User: The target is dihydroneopterin aldolase from Verrucomicrobium, possibly just one domain of it, and the binder is a nanobody.

Target sequence: MIMIHPDQIQIVGLDLPVRIGVPEEERENWQVLSADITMEMARGFDTMTDELSCTLDYSVAANQARDLAAGRPRLLLETLAAELVAYFLEDDRVDCVEVTLRKRILPGTNHVAVKMRRSKRVA

Starting nanobody: QVQLVETGGGLVQAGGSLRLSCAASGSTSSLKSMGWFRQAPGKEREFVATINLRFDLTYYADSVKGRFTISRDNGKNMVYLQMHSLKPEDTAIYYCAAAGRLATYSPSEYDYWGQGTQVTVSS

Modelled complex:
Amino acid sequence: MIMIHPDQIQIVGLDLPVRIGVPEEERENWQVLSADITMEMARGFDTMTDELSCTLDYSVAANQARDLAAGRPRLLLETLAAELVAYFLEDDRVDCVEVTLRKRILPGTNHVAVKMRRSKRVA
Amino acid sequence: QVQLVETGGGLVQAGGSLRLSCAASGSTSSLKSMGWFRQAPGKEREFVATINLRFDLTYYADSVKGRFTISRDNGKNMVYLQMHSLKPEDTAIYYCAAAGRLATYSPSEYDYWGQGTQVTVSS
């Protein structure tokens, strides 16, 4: 049986300049997260006309993610992930958003990461 | 089912300032972005600025950065374009636009348009 999944736009390995961390000194300095943003599209690619109104411009989306992330300091990666997911779900072309945020190397690990996925559901 | 009404256009000398207003009425809860476009005689409609209505992220055409500011009234479906350091090249009909998506520079992303307001900048 063939499973059909929604078509996706992915932004993978996006550098996000942020001021983030529970200790205050971490928020006083810029650091760079690595982010993956996956957006499941409301329409299949094969049903679209070749027009921007049918899809989301991923270069614009990447800039919007950077602007949102850089706009204020935050304590938690979870908070930024939730805001990014909520932001992209505002778009009526997008049915589901998954965000992974990776904080760069800590002793004993390659990365620490948070991942959040939300689908549009009638509340 | 959204109506947009622009006000605040007029005649101003170069170097002057104007503030445009756009009132949205009707089924406005679906709106996620509002913005401004302009059209000079014999030219195509040109992006000016956009604002996301929940996160207040803004995006500007390069030609207006540093001179124009888009903003909104919290909870009132009013969007403003504050224009400073006006040039004769800014002369155009200015249109308010709105969308149920994270719309930026493309007119095709916007579902609703106002009738426009004339801005004339004299030398």

How does this design sit on the target?

Model: The structures and all effects on binding are a model's predictions, presumably reasonable guesses but not measurements. Numbering is sequential along each chain, with no antibody scheme.

The nanobody covers a helical patch and neighbouring acidic loops. Its CDR2 residues N52, F55 and L57 gather around target Y87, while K32 in CDR1 and R54 in CDR2 meet target E90. In CDR3, R101 and L102 lie along the loop holding target D91 and D92, T104 and Y105 rest on target V60, and E109 forms a salt bridge with target R93.

User: The first round changes the binder's L to V at position 57, where leucine packs against target D67, L68 and Y87. What happens?

Model: Predicted binding is stronger, and this becomes the current lead. Valine keeps target L68 and Y87 and trades D67 for Q64. Elsewhere, binder F55 gains target E83, binder Y59 gains V60, and binder L102 makes a backbone hydrogen bond with E90. Binder R54 loses its packing and salt bridge with E90, and binder R101 leaves D91. The shorter side chain may let the loops settle more snugly.

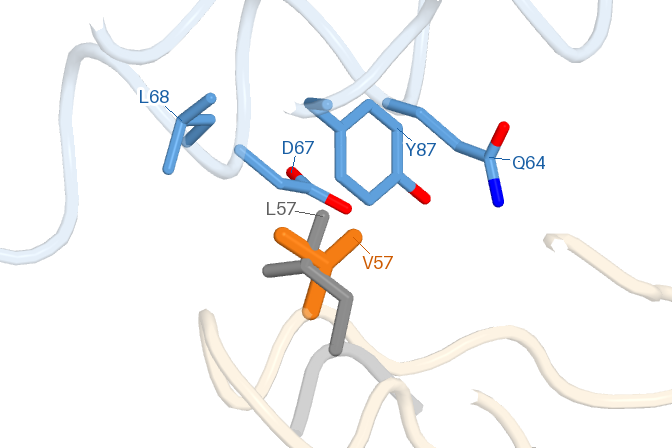
L to V at position 57, with the old side chain gray, the new one orange, and target Q64, D67, L68 and Y87 blue. In every panel, a dashed line is a polar contact in that particular model; a bond that most other predictions lack is treated as absent in the text.

User: What about L to P at position 102 in CDR3? Leucine contacts target Y87, E90 and D91 and makes that backbone bond.

Model: It scores far below the current lead. Proline still touches target E90 and D91, but loses Y87 and the hydrogen bond. It has no backbone NH to donate and little reach, which probably explains both losses.

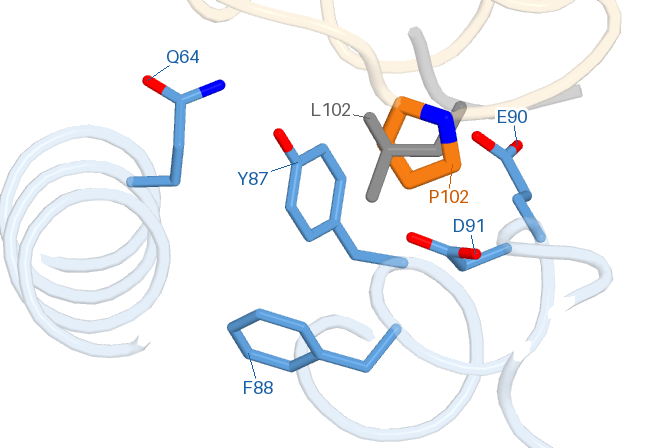
L to P at position 102, near target Y87, E90 and D91.

User: Next is R to Y at position 54. In the current lead, this arginine only grazes target A86 and E90.

Model: The variant is expected to be a much weaker binder, and it has no reliable predicted pose. The faint original contacts don't explain this, though a rigid, neutral ring may suit the acidic surroundings poorly.

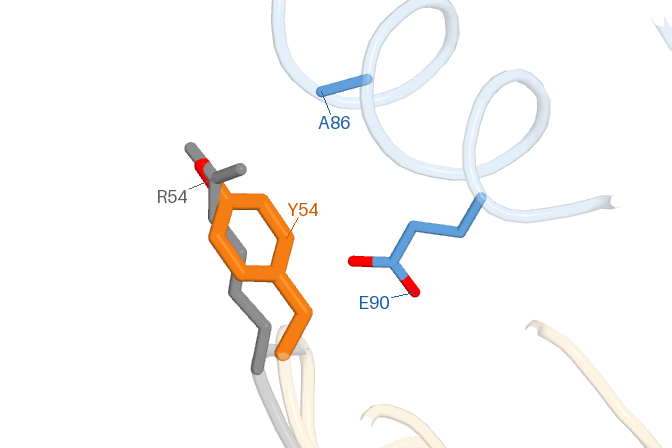
R to Y at position 54, overlaid on the earlier pose beside target A86 and E90.

User: Binder R101 packs on target D92 and forms a salt bridge with it. How does R to N at position 101 fare?

Model: The replacement is predicted to be harmless, with no real gain, so the current lead stays. Asparagine keeps the packing on target D92 without the salt bridge, suggesting that this charge pair contributes little.

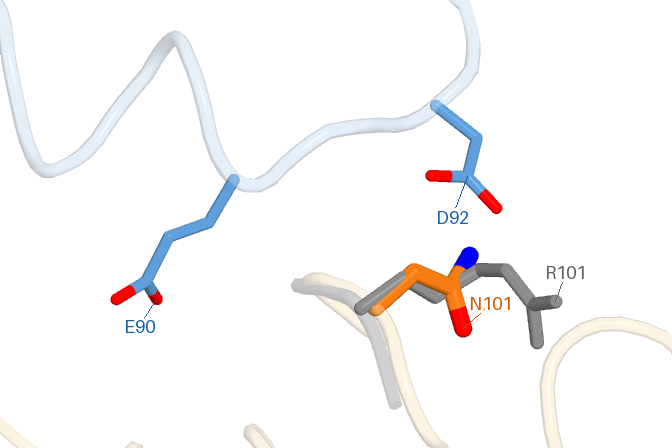
R to N at position 101, near target E90 and D92.

User: And N to P at position 52? The binder's asparagine lies against target Y87 and now hydrogen-bonds to E90.

Model: Predicted binding is far weaker, with no dependable placement on the target. Proline cannot supply the side-chain hydrogen bond, and it may also distort CDR2.

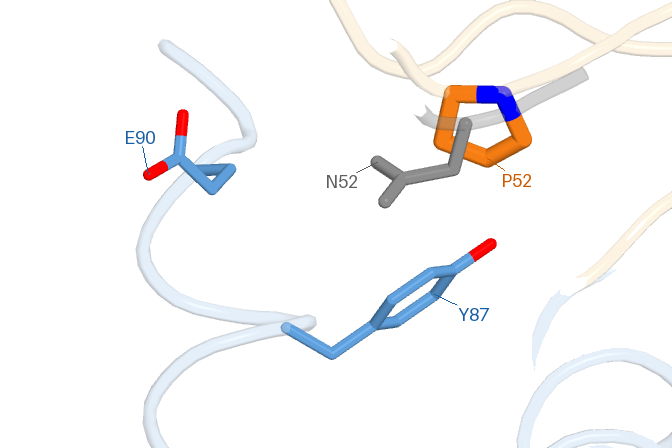
N to P at position 52, near target Y87 and E90.

User: The next round puts T to I at position 104, where threonine just brushes target V60 and Q64.

Model: This underperforms badly in silico, and the pose becomes uncertain. Isoleucine may be too bulky, or the hydroxyl may matter to the loop, but such light contacts cannot settle the cause.

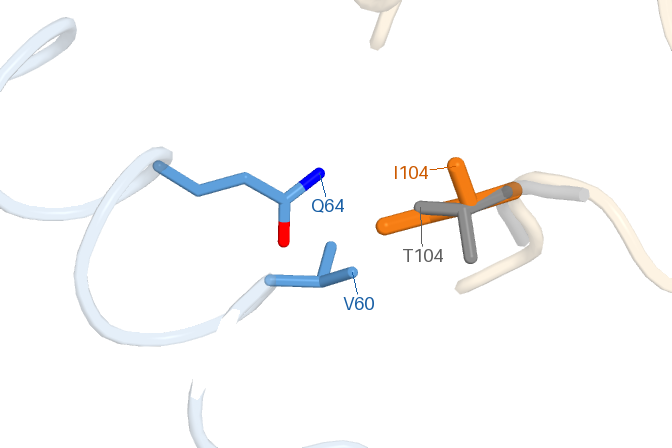
T to I at position 104, overlaid on the earlier pose beside target V60 and Q64.

User: What does L to S at position 102 do to leucine's contacts with target Y87, E90 and D91?

Model: It is predicted to be very harmful. Serine keeps the packing and backbone bond with target E90 but loses Y87 and D91. Binder R54 regains its salt bridge with E90, while binder Y105 loses a hydrogen bond to target D57 and binder E109 approaches the similarly charged target D91. The backbone bond alone seems insufficient without a side chain that fills the space.

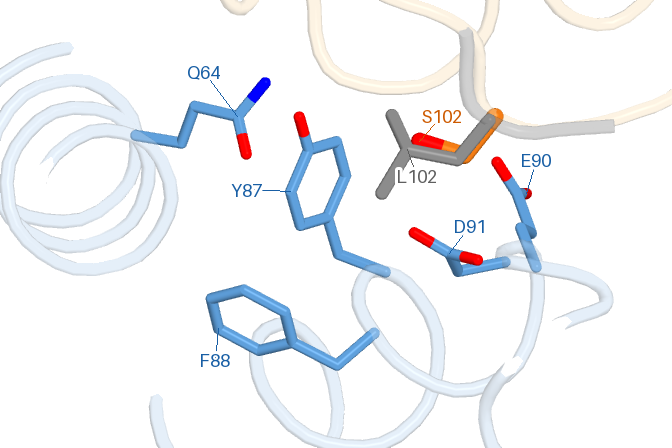
L to S at position 102, near target Y87, E90 and D91.

User: How about N to R at position 52, replacing the asparagine that touches target Y87 and bonds to E90?

Model: That scores far below the current lead and yields no trustworthy pose. Arginine could in principle pair with a glutamate, but it is probably too long for this spot.

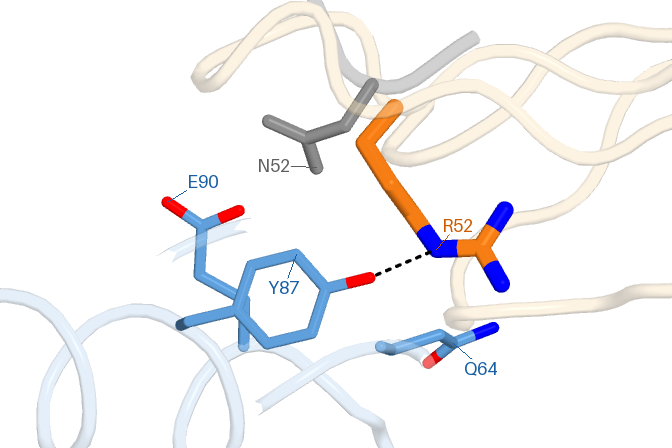
N to R at position 52, near target Q64, Y87 and E90.

User: Now take L to F at position 102, again where leucine meets target Y87, E90 and D91.

Model: A much weaker binder is expected. Phenylalanine packs on the same residues, but the backbone bond with target E90 disappears. Binder K32 also loses E90, and binder R101 loses D92. New contacts, from binder R54 and F55 to target E90 and from binder T58 to target D67, apparently don't compensate. The rigid ring may push CDR3 out of position.

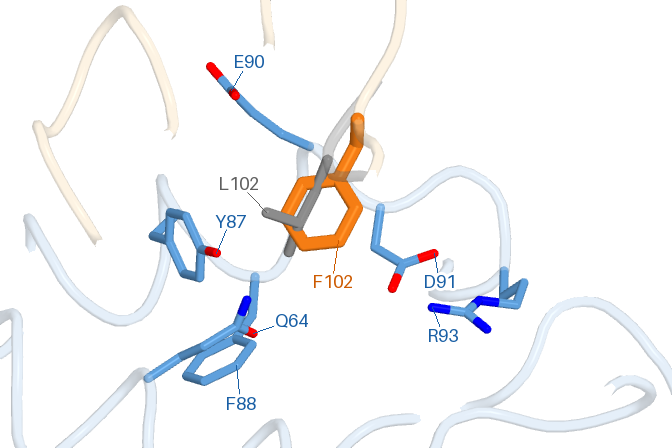
L to F at position 102, near target Y87, E90 and D91.

User: And N to L at position 52, in place of the amide beside target Y87 and E90?

Model: Predicted binding falls sharply, and the model cannot place the binder with confidence. Leucine is close to asparagine in size but has no polar tip, which points to the hydrogen bond with target E90 as important.

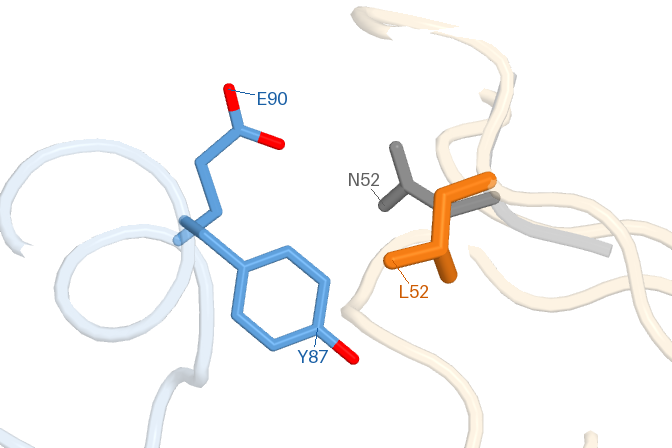
N to L at position 52, near target Y87 and E90.

User: Binder F55 rests on target L68, E83, A86 and Y87. What comes of F to S at position 55?

Model: The variant underperforms by a wide margin in silico, with no settled pose. Serine likely leaves bare the largely nonpolar patch that the ring covers.

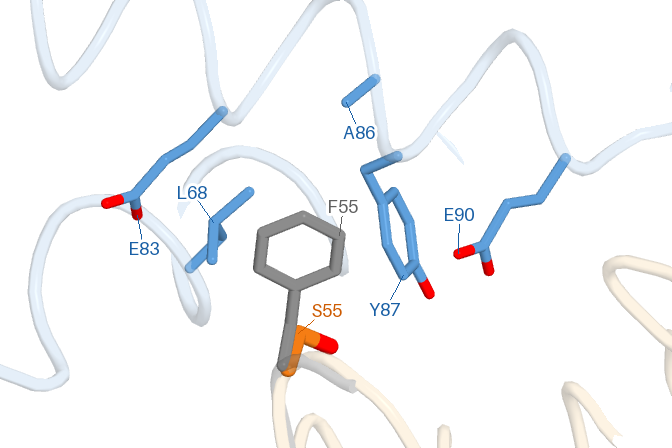
F to S at position 55, overlaid on the earlier pose beside target L68, E83, A86 and Y87.

User: This round makes L to K at position 102, replacing the leucine against target Y87, E90 and D91.

Model: It scores about level with the current lead, which stays. Lysine retains that packing and the backbone bond, and adds packing on target F88, a hydrogen bond to Q64 and a salt bridge with D91. Its flexible stem seems to stand in for leucine, while the nearby positive target R93 may offset the gains.

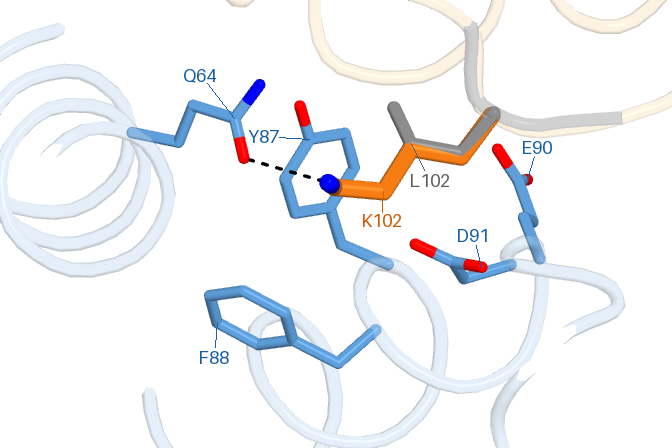
L to K at position 102, near target Q64, Y87, F88, E90 and D91.

User: What of N to V at position 52, where asparagine packs on target Y87 and bonds to E90?

Model: The replacement is predicted to be strongly harmful, and the pose is unresolved. Even a compact side chain fares poorly, so the site appears to need both asparagine's modest size and its hydrogen bonding.

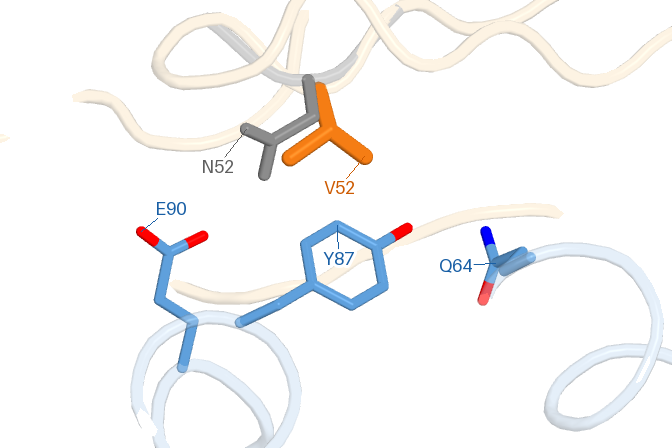
N to V at position 52, overlaid on the earlier pose beside target Y87 and E90.

User: Binder Y105 contacts target L52, D57 and V60, with a hydrogen bond to that aspartate. How does Y to H at position 105 compare?

Model: Predicted binding is essentially unchanged, and the current lead is kept. Histidine retains only the packing on target D57, so tyrosine's other contacts seem dispensable here.

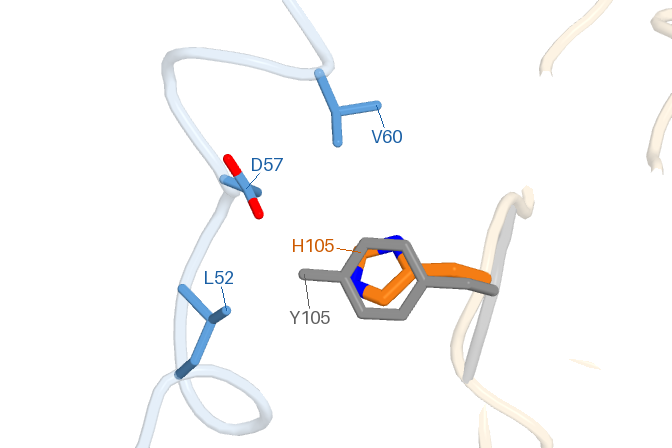
Y to H at position 105, near target L52, D57 and V60.

User: In CDR1, lysine lies against target E90. What happens with K to Y at position 32?

Model: It is expected to be a far weaker binder, and no convincing pose emerges. Tyrosine removes a positive charge near the glutamate and adds bulk, either of which could be responsible.

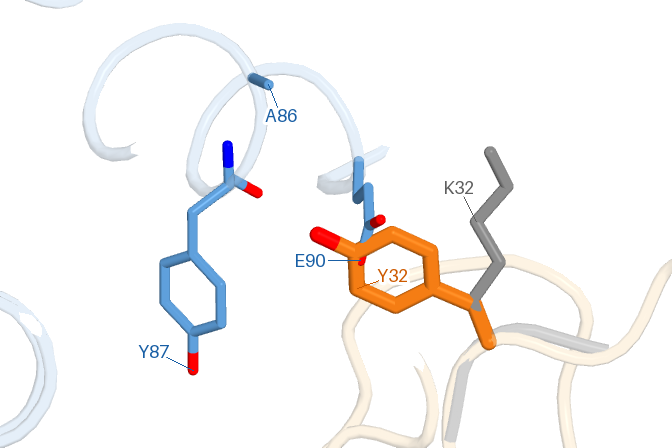
K to Y at position 32, overlaid on the earlier pose beside target A86, Y87 and E90.

User: And F to I at position 55, replacing the ring on target L68, E83, A86 and Y87?

Model: It scores well below the current lead, with its placement left in doubt. Taken with the serine result, this suggests that being hydrophobic is not enough, and that the patch favors a broad, flat ring.

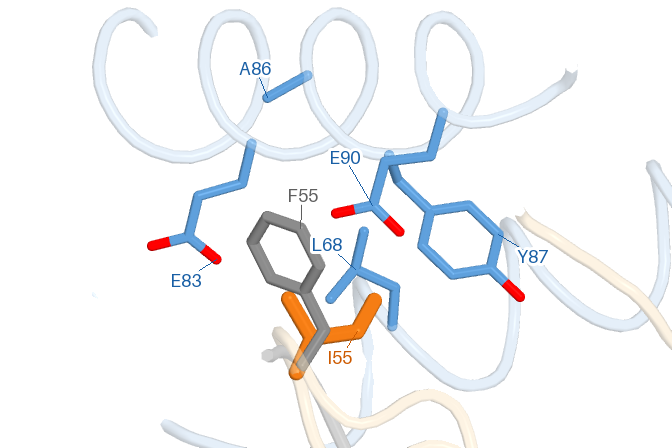
F to I at position 55, overlaid on the earlier pose beside target L68, E83, A86 and Y87.

User: Binder S106 has no consistent contact with the target. What does S to N at position 106 do?

Model: It outperforms the current lead in silico and takes its place, with V57 carried along. Asparagine only skims target S53, too little to explain the gain. An effect on the shape of CDR3 is possible.

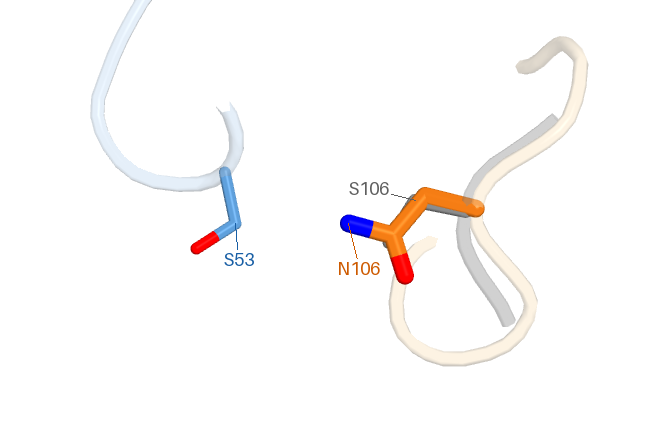
S to N at position 106, near target S53.

User: On that design, what about L to R at position 102? Leucine still packs on target Y87, E90 and D91, with the backbone bond to E90.

Model: Predicted binding is stronger, making this the current lead. Arginine keeps those contacts and adds packing on target F88, a salt bridge with D91, and hydrogen bonds to Q64 and Y87. Binder T58 also gains a backbone hydrogen bond to target Q64. Target R93 is close, as it is with lysine, but arginine's broader tip also bonds to Y87, which may tip the balance.

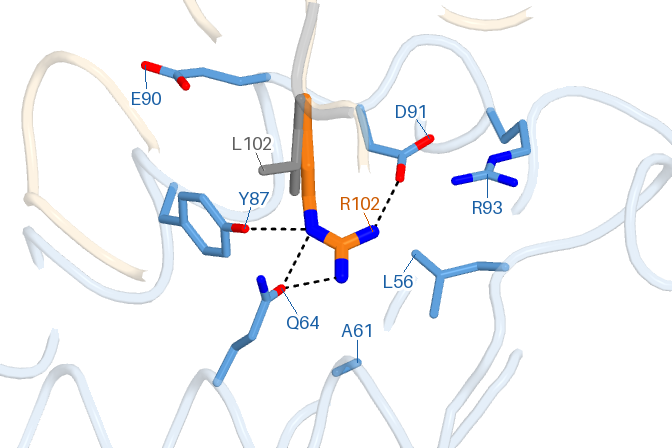
L to R at position 102, near target Q64, Y87, E90, D91 and R93.

User: Which design is best overall, and what does this target want?

Model: The best combines L to V at position 57, S to N at position 106 and L to R at position 102. It scores far above the start, and its predicted interface is confident.

Final nanobody: QVQLVETGGGLVQAGGSLRLSCAASGSTSSLKSMGWFRQAPGKEREFVATINLRFDVTYYADSVKGRFTISRDNGKNMVYLQMHSLKPEDTAIYYCAAAGRRATYNPSEYDYWGQGTQVTVSS

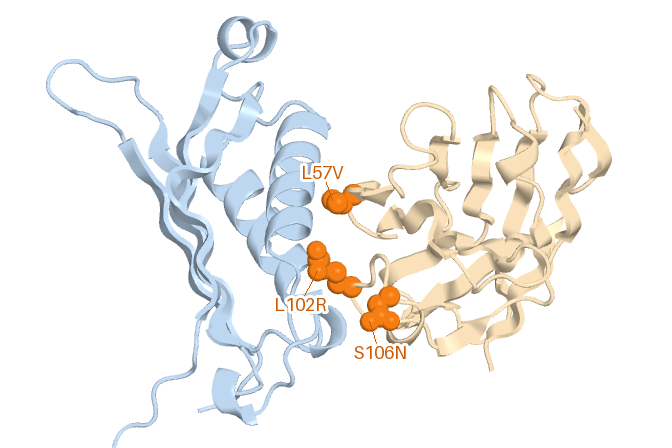
The final complex, with the target pale blue, the binder pale orange, and side chains that differ from the start as orange spheres.

The predictions favor an interface centred on target Y87 and E90. On the binder, that means a small hydrogen-bonding N52, an aromatic F55 and a compact, nonpolar V57. Position 102 does best with arginine, which reaches target Q64, Y87 and D91 while preserving the backbone bond to E90. Leucine and lysine are tolerated there, whereas proline, serine and phenylalanine are disfavored.

The predictions also favor N106 and keeping K32, R54 and T104, though the reasons are less clear. Binder position 101 accepts asparagine, and 105 accepts histidine. The changes to avoid are tyrosine at 32 or 54, isoleucine at 104, nonpolar or long side chains at 52, and loss of the ring at 55.